# Side-chain swaps in a minibinder against a bacterial pathogenicity locus protein

The binder covers a surface of helices and loops on a bacterial protein annotated as "pathogenicity locus", shown here as what may be a single domain. This surface mixes lysines and acidic residues with a pair of neighbouring tryptophans.

Target sequence: MKTPKLDLEDSEKYLLKKAGITLPEITSYAPDELCIILKTTEQRAREINALVNFQNIPSIGPKFARDLIALGYYSLNQLKDKNGAELFDAHQQFIGTKTDPCVEDQFRLVVYYANNPGSNKQWWDFTSERKAYRGGSS

Starting binder, 88 residues: DEEEEEDEDDRRRRREEEEEVRALIQALLDGQPLTPEDYARVIQYRYDEFDGSASTEEFKAMIKHYAEDYGPEQAPRFLEYLDAVLAQ

Predicted complex (target, then binder):
């Protein structure tokens, strides 16, 4: 059972309820539609839309969804031609420190999911690939 | 305490805790032991990622995958503290 965590303001919660929109249904609305419905900025609407859509990916939670947004990624379409290892390296450069290697597995998953929508793979399905890449001569 | 609505002090505290926990995770990756309190902080950080979205069993399984990178000395310790925390 997975519920997206969106950090909604009280006004946004009220407007969603008034419109009869559940949190999972937010994926059905483009950011410009959300901007109107929630009476908010385009940037805030893009963030909310991205948070819901990324958290629909199996094993992806709100913290990683925010990491994607911090790197400038708001949609799966932006991820289709990316490389998970390179995204992880960019993430570590952006935050200025080494972080958990399993975060790379999550980048690998979301790139895969962008190219294979509806996949049931979990981020730990990419751990062997990561370890071969980082620890091998391949 | 007021997790429903964040003000500037709460956002700063959240950022500071996240930075400290990342340093703790780095220590685990380097094979260094943590204090019991610091193990609990790492566990809480991971729990917050999936709070309300996973059963206890799903959370345990997910954490085992994170622990795989901590090596043979710290992974078992981390999992022992996980069990202790979840048992209360």
């Amino acid at each position: 059972m997975k519920t997206p965590k969106l950090d909604l303001e009280d006004s946004e919660k009220y407007l969603l309820k008034k419109a009869g929109i559940t949190l999972p249904e937010i994926t059905s609305y483009a950011p410009d539609e959300l901007c109107i419905i929630l009476k908010t900025t385009e940037q805030r609407a893009r963030e909310i839309n991205a948070l819901v859509n990324f958290q629909n990916i199996p094993s992806i939670g709100p913290k990683f969804a925010r990491d994607l947004i911090a790197l400038g990624y708001y949609s799966l379409n932006q991820l289709k031609d990316k490389n998970g290892a390179e995204l992880f390296d960019a993430h570590q450069q952006f935050i200025g420190t080494k972080t958990d290697p399993c975060v790379e597995d999550q980048f690998r998953l979301v790139v895969y999911y962008a190219n294979n929508p509806g996949s049931n793979k979990q981020w730990w399905d990419f751990t062997s690939e990561r370890k071969a890449y980082r620890g091998g001569s391949s | 305490d007021e997790e429903e609505e964040e003000d500037e002090d709460d956002r700063r505290r959240r950022r500071e805790e996240e930075e400290e926990v990342r340093a703790l995770i780095q220590a685990l990756l380097d094979g260094q032991p943590l204090t019991p309190e610091d193990y609990a902080r790492v566990i809480q950080y991971r729990y917050d990622e999936f709070d309300g979205s996973a059963s206890t069993e799903e959370f345990k399984a997910m954490i085992k995958h994170y622990a795989e990178d901590y090596g043979p000395e710290q992974a078992p310790r981390f999992l022992e503290y996980l069990d202790a925390v979840l048992a209360q």

None of these binders has been made or assayed, so all structures and effects on binding are predictions.

At the start, the binder's first two helices meet target G61, K63, D100 and P101. The following loop lies by target K2, K5 and S59, and helix 3 reaches target C102, Q106, W123, W124, R130 and K131. Residues belong to the binder unless marked as the target's. Each round applies swaps to the template, the best design so far, and is compared with it.

## Round 1: G52→P

With G52→P, predicted affinity rises. The glycine, in the loop after helix 2, has no lasting contact, whereas proline rests against target K5. The binder repositions, and the backbones of D48 and F50 gain hydrogen bonds to that lysine. Proline restricts backbone motion, so it may hold the loop in a shape that suits the lysine. P52 joins the template.

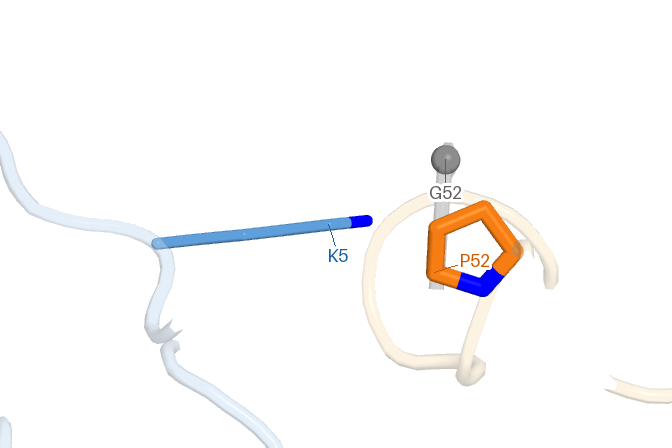
G52→P beside target K5, with the old side chain in gray, the new one in orange and target residues in blue. Here and below, any dashes link polar atoms that lie close in one sampled model; a bond that most other predictions lack is treated as absent in the text.

## Round 2: E49→K

E49→K brings a large predicted loss. In helix 2, the glutamate lies against target G61 and K63 and hydrogen-bonds to the backbone of target G61, K63 and F64. With lysine, no reliable binding arrangement emerges. A carboxylate can accept hydrogen bonds from backbone NH groups and a lysine amine cannot, which is a likely cause. The template keeps E49.

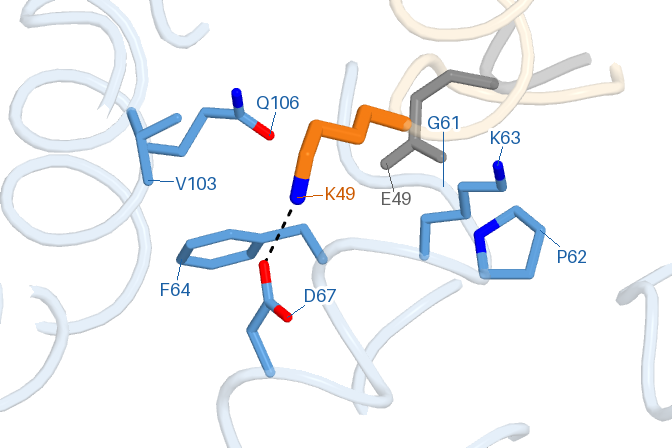
E49→K with target G61, P62, K63, F64, D67, V103 and Q106.

## Round 3: E2→I + R46→K

The modelled interaction gets weaker with E2→I + R46→K. Position 2, in helix 1, stays clear of the target. In helix 2, K46 preserves the arginine's salt bridge to target D100, but the binder moves. L29 and F50 find new contacts, while the E18 salt bridge to target K63 and the hydrogen bonds from D48 to target K5 and E49 to target G61 disappear. Arginine's geometry may matter as well as its charge, though neither swap is isolated. Both are dropped.

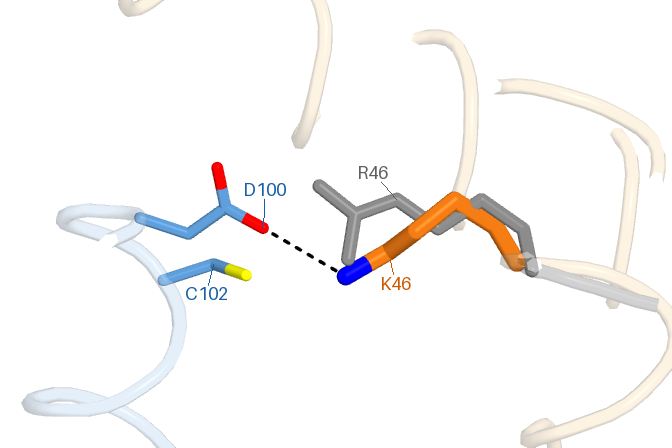
R46→K with target D100 and C102.

## Round 4: E3→F + R46→Q

Predicted affinity falls sharply for E3→F + R46→Q. Position 3 makes no stable contact as either residue, and neutral Q46 gives up the salt bridge to target D100. E49 loses its bonds to target G61 and F64, F50 loses its bond to target K5, and R22 approaches the similarly charged target K63. The missing bridge is a plausible cause, although F3 may contribute. The template stays unchanged.

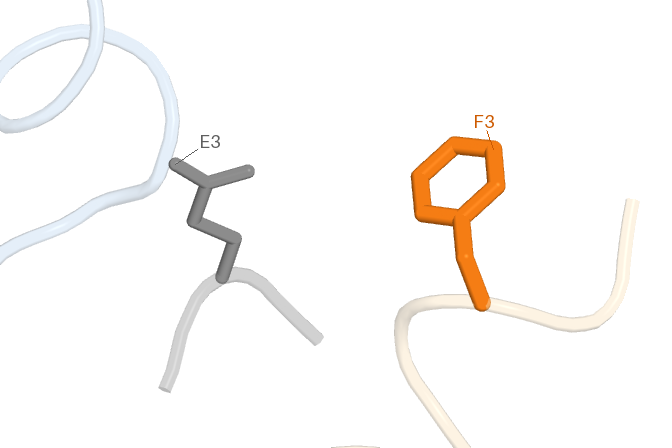
E3→F, with the old binder laid onto the new pose and no target residue near enough to draw.

## Round 5: D1→N + E5→G

D1→N + E5→G gives a predicted gain. The terminal residue remains free of the target, while position 5 in helix 1, previously unengaged, forms a backbone hydrogen bond to target D10. E4 and E6 also gain backbone bonds, to target K13 and L8, although R14 comes near the positive target R66. Less negative charge and a more flexible backbone may let this acidic end approach the target. The pair enters the template and shares the credit.

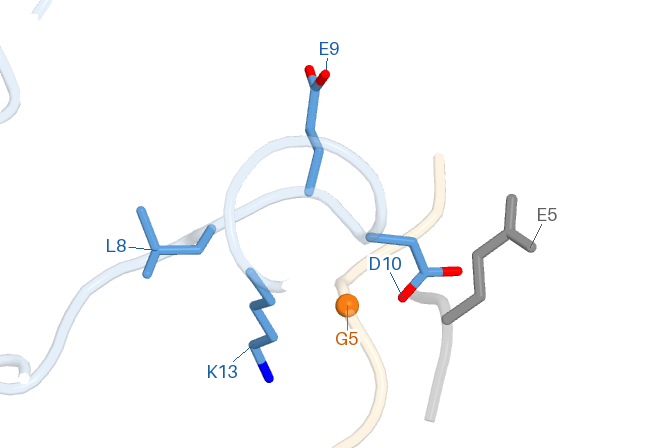
E5→G with target L8, E9, D10 and K13, the old binder laid onto the new pose.

## Round 6: E49→K

On the updated template, E49→K makes the modelled interaction much weaker. The glutamate's bonds to the backbone of target G61, K63 and F64 again give way to a complex that cannot be placed with confidence. The new contacts at the binder's N-terminus apparently cannot compensate, and E49 stays.

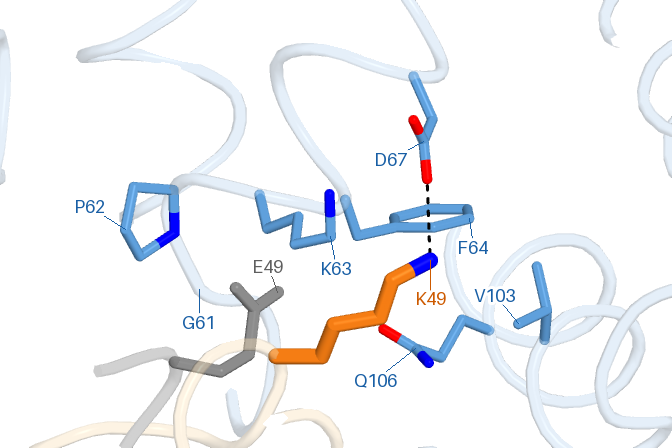
E49→K among target G61, P62, K63, F64, D67, V103 and Q106.

## Round 7: R11→L + I25→K + F50→M

For R11→L + I25→K + F50→M, predicted affinity decreases greatly. In the template's helix 1, R11 grazes target E9 and I25 leans on target D100, while the loop backbone at F50 bonds to target K5. The variant has no dependable docked structure, so the contacts cannot show which swap is responsible. None is kept.

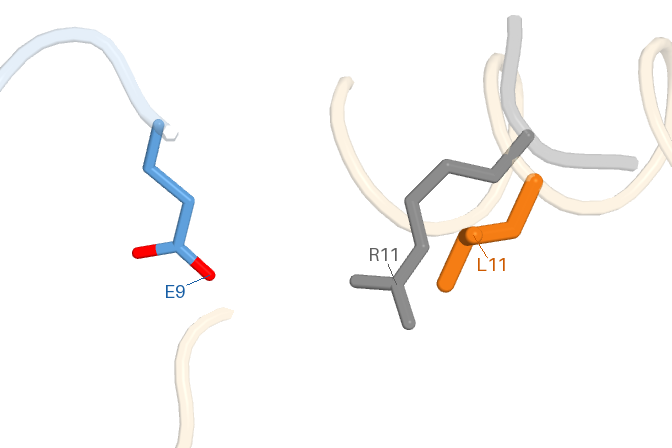
R11→L near target E9, with the variant laid onto the earlier design's pose.

## Round 8: N1→R + E4→Y + I25→N

A large predicted loss follows N1→R + E4→Y + I25→N. Position 1 remains unengaged. Y4 only brushes target S11, where the glutamate had a backbone bond to target K13, and the bonds from G5 and E6 to target D10 and L8 also vanish. N25 trades isoleucine's packing against target D100 for a hydrogen bond. The loosened N-terminus and the loss of nonpolar bulk at position 25 could each be costly. The template is retained.

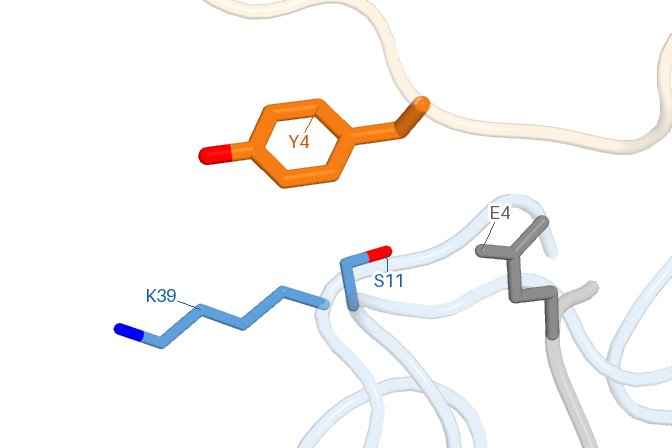
E4→Y with target S11 and K39, the old binder laid onto the new pose.

## Round 9: D48→Q

The modelled interaction gets far weaker with D48→Q. This helix 2 position loses its backbone hydrogen bond to target K5 and only skims target K5 and P62. Next door, E49 loses its bonds to target G61 and F64. Since the original contact uses the backbone, the effect is probably indirect: a short, acidic side chain may help seat this stretch between the target's lysines. D48 stays.

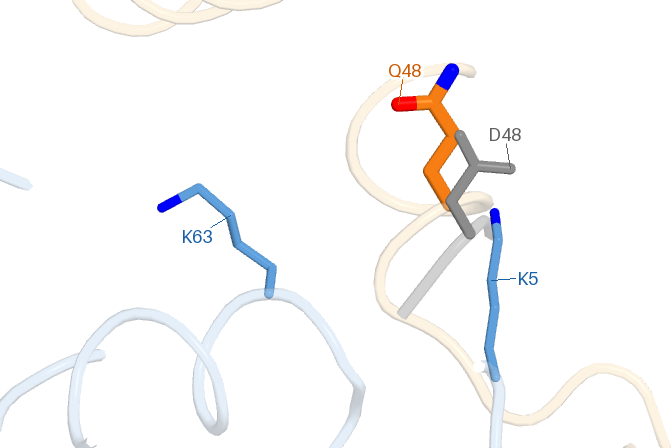
D48→Q with target K5 and K63.

## Round 10: E18→D + M62→Q + D69→E

Predicted affinity increases with E18→D + M62→Q + D69→E. In helix 1, D18 keeps the salt bridge to target K63. In helix 3, Q62 lies against target W124 as methionine did, and E69 retains the contact with target P101 and the bridges to target R130 and K131.

Unlike the shorter aspartate, E69 is not close to the negative target D100, and R14 no longer sits near target R66. Reduced repulsion may outweigh the loss of Y66's contact with target D100 and E68's bridge to target K131. No swap is isolated, and all three pass into the template.

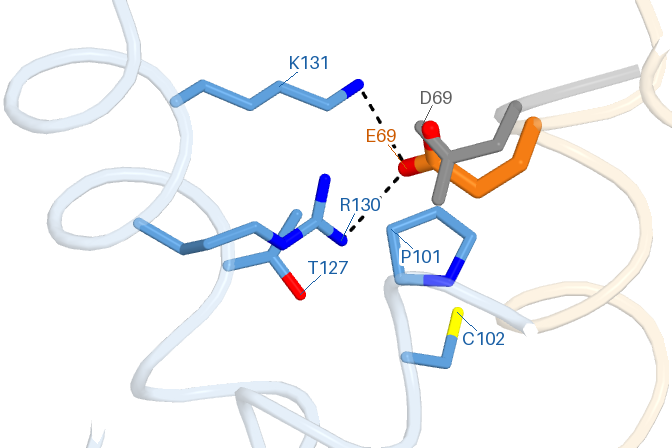
D69→E with target P101, C102, T127, R130 and K131.

## Round 11: E49→K

Here E49→K produces a steep predicted loss. The lysine forms a salt bridge to target D67, and its backbone bonds to target G61 and Q106. However, the binder is displaced, the glutamate's hydrogen-bond network is gone, and Y47 and D48 lose their backbone bonds to target K5. A new salt bridge seems poor compensation, and the swap is discarded.

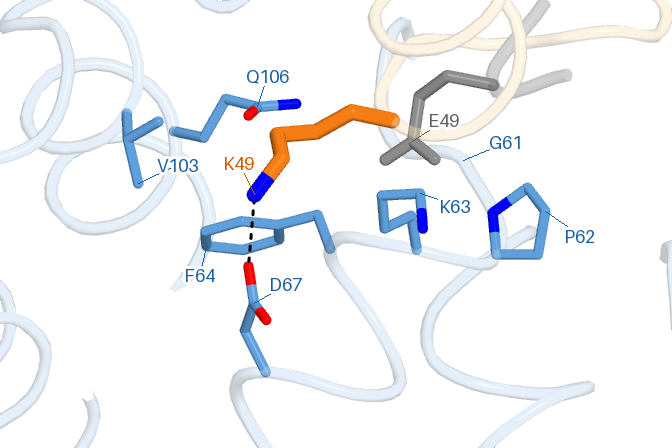
E49→K alongside target G61, P62, K63, F64, D67, V103 and Q106.

## Round 12: F59→Q + A61→Q + Y66→F

With F59→Q + A61→Q + Y66→F, predicted affinity falls. All three lie in helix 3, where positions 59 and 61 have no regular target contact before or after. F66 still rests against target C102 and W123 but lacks the hydroxyl that bonds to target Q106. That is the visible cost, though the glutamines could also affect the binder's fold. The template is unchanged.

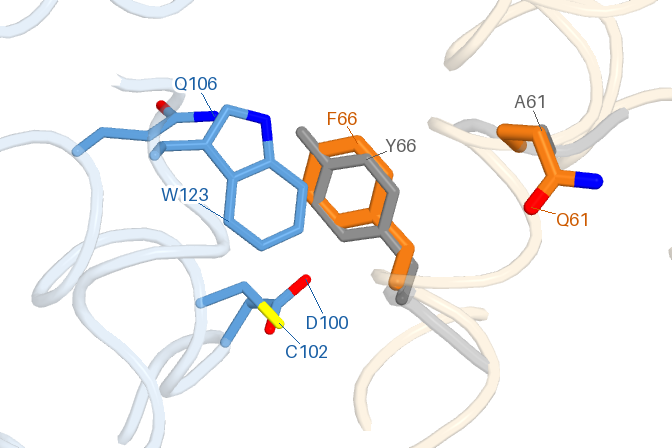
Y66→F + A61→Q with target D100, C102, Q106 and W123.

## Round 13: Y45→H + E49→K

Y45→H + E49→K leaves the modelled interaction much weaker. H45, in helix 2, lies against target K63 as tyrosine did. K49 again bridges to target D67 in a displaced complex. D48 gains a salt bridge to target K5, but it and Y47 lose their backbone bonds there. E49→K alone already gives a large predicted loss, so little can be inferred about histidine. Neither swap is kept.

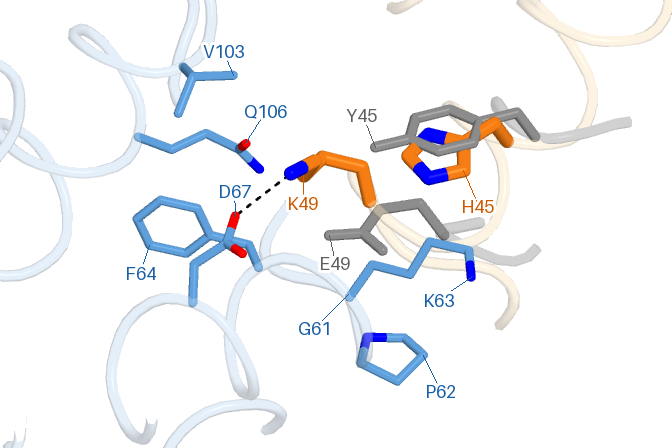
Y45→H + E49→K with target G61, P62, K63, F64, D67, V103 and Q106.

## Round 14: E6→N + Y45→H

Predicted affinity decreases steeply with E6→N + Y45→H. Position 6 has no persistent contact in this template or the variant. H45 still meets target K63, but D18 loses its bridge to that lysine and E49 loses its hold on target G61. Tyrosine's larger ring may support these surrounding contacts, although N6 cannot be excluded as a cause. The template stands.

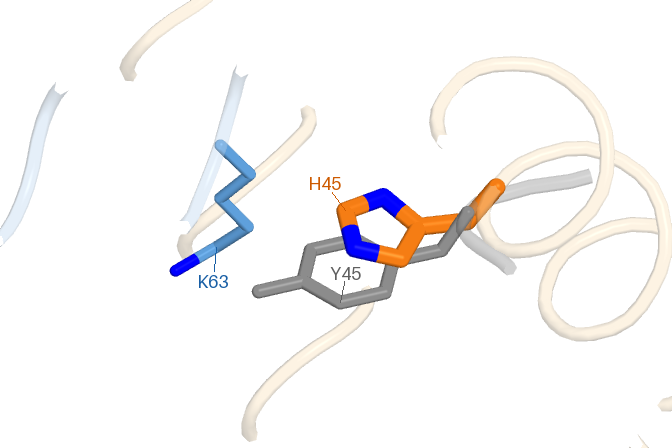
Y45→H beside target K63.

## Round 15: R11→I + Q62→F + Y66→M

The result of R11→I + Q62→F + Y66→M is a large predicted loss. I11 removes a positive charge near target R44, and F62 touches target S59 as well as W124. M66 stays against target C102 and W123 but loses the bond to target Q106. The binder moves, breaking the Y47 and D48 bonds to target K5. The missing hydroxyl or the added bulk at position 62 could contribute. All three are dropped.

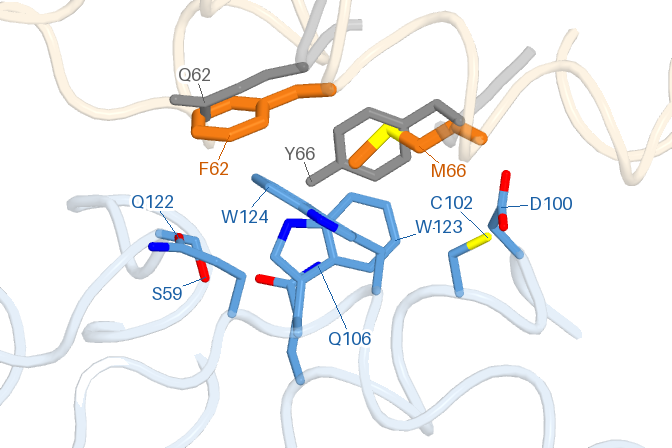
Q62→F + Y66→M with target S59, D100, C102, Q106, Q122, W123 and W124.

## Round 16: E49→K + A61→Q + Y66→F

Under E49→K + A61→Q + Y66→F, predicted affinity falls a long way. K49 again pairs with target D67, and Q61 stays off the target. F66 loses the bond to target Q106 and lies against target D100 and W123. In the altered arrangement, D51 bridges to target K2, while Y47 and D48 lose their backbone bonds to target K5. The lysine could account for the outcome by itself. The template is kept.

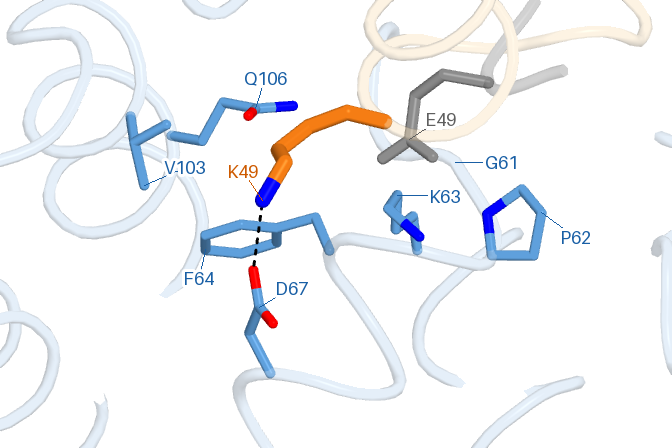
E49→K surrounded by target G61, P62, K63, F64, D67, V103 and Q106.

## Round 17: E49→Y

E49→Y makes the modelled interaction far weaker. Tyrosine lies against target K63, F64, D67 and V103, hydrogen-bonds to target D67, and bonds through its backbone to target G61 and Q106. As with lysine, the binder moves and the Y47 and D48 bonds to target K5 break. Tyrosine is neutral, so the common problem is probably the missing carboxylate rather than positive charge alone. E49 remains.

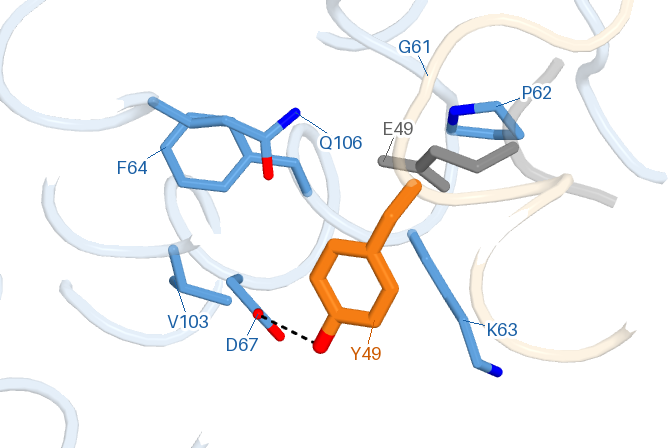
E49→Y with target G61, P62, K63, F64, D67, V103 and Q106.

## The final design

The best design is the round 10 template, carrying D1→N + E5→G + E18→D + G52→P + M62→Q + D69→E. It shows a large predicted gain over the start, and its interface is modelled with confidence. The N-terminal backbone bonds from round 5 are no longer part of that interface.

Final binder: NEEEGEDEDDRRRRREEDEEVRALIQALLDGQPLTPEDYARVIQYRYDEFDPSASTEEFKAQIKHYAEEYGPEQAPRFLEYLDAVLAQ

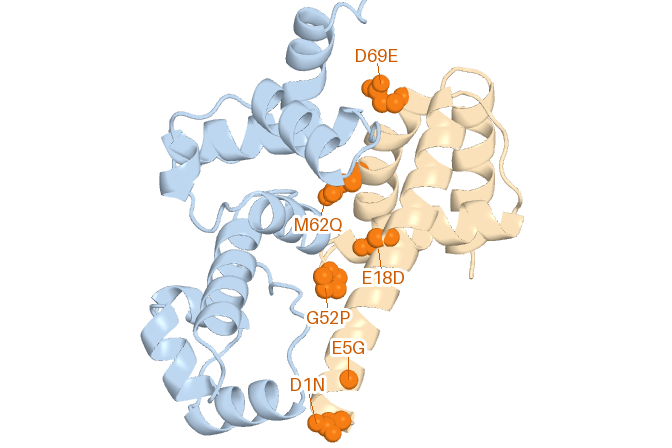
The whole final complex, with the target in pale blue, the binder in pale orange and side chains that differ from the start as orange spheres.

## What this target wants

The predictions most clearly favor glutamate at position 49, bonded to the backbone of target G61, K63 and F64. Single swaps also support aspartate at 48 and proline at 52, in the stretch whose backbone holds target K5.

Evidence elsewhere comes from combined swaps and is less certain. It favors arginine at 46 for target D100, with isoleucine at 25 alongside. Target K63 suits a tyrosine at 45 and an acidic residue at 18. In helix 3, the predictions favor tyrosine at 66, with its ring against target W123 and its hydroxyl at target Q106, and glutamate at 69 for target R130 and K131. Position 62, against target W124, accepts polar glutamine.

The predictions argue against replacing the carboxylate at 49, removing the charge at 46 or the hydroxyl at 66, and crowding like charges together. New contacts tend not to pay when they come with a displaced binder that loses its backbone bonds to target K5.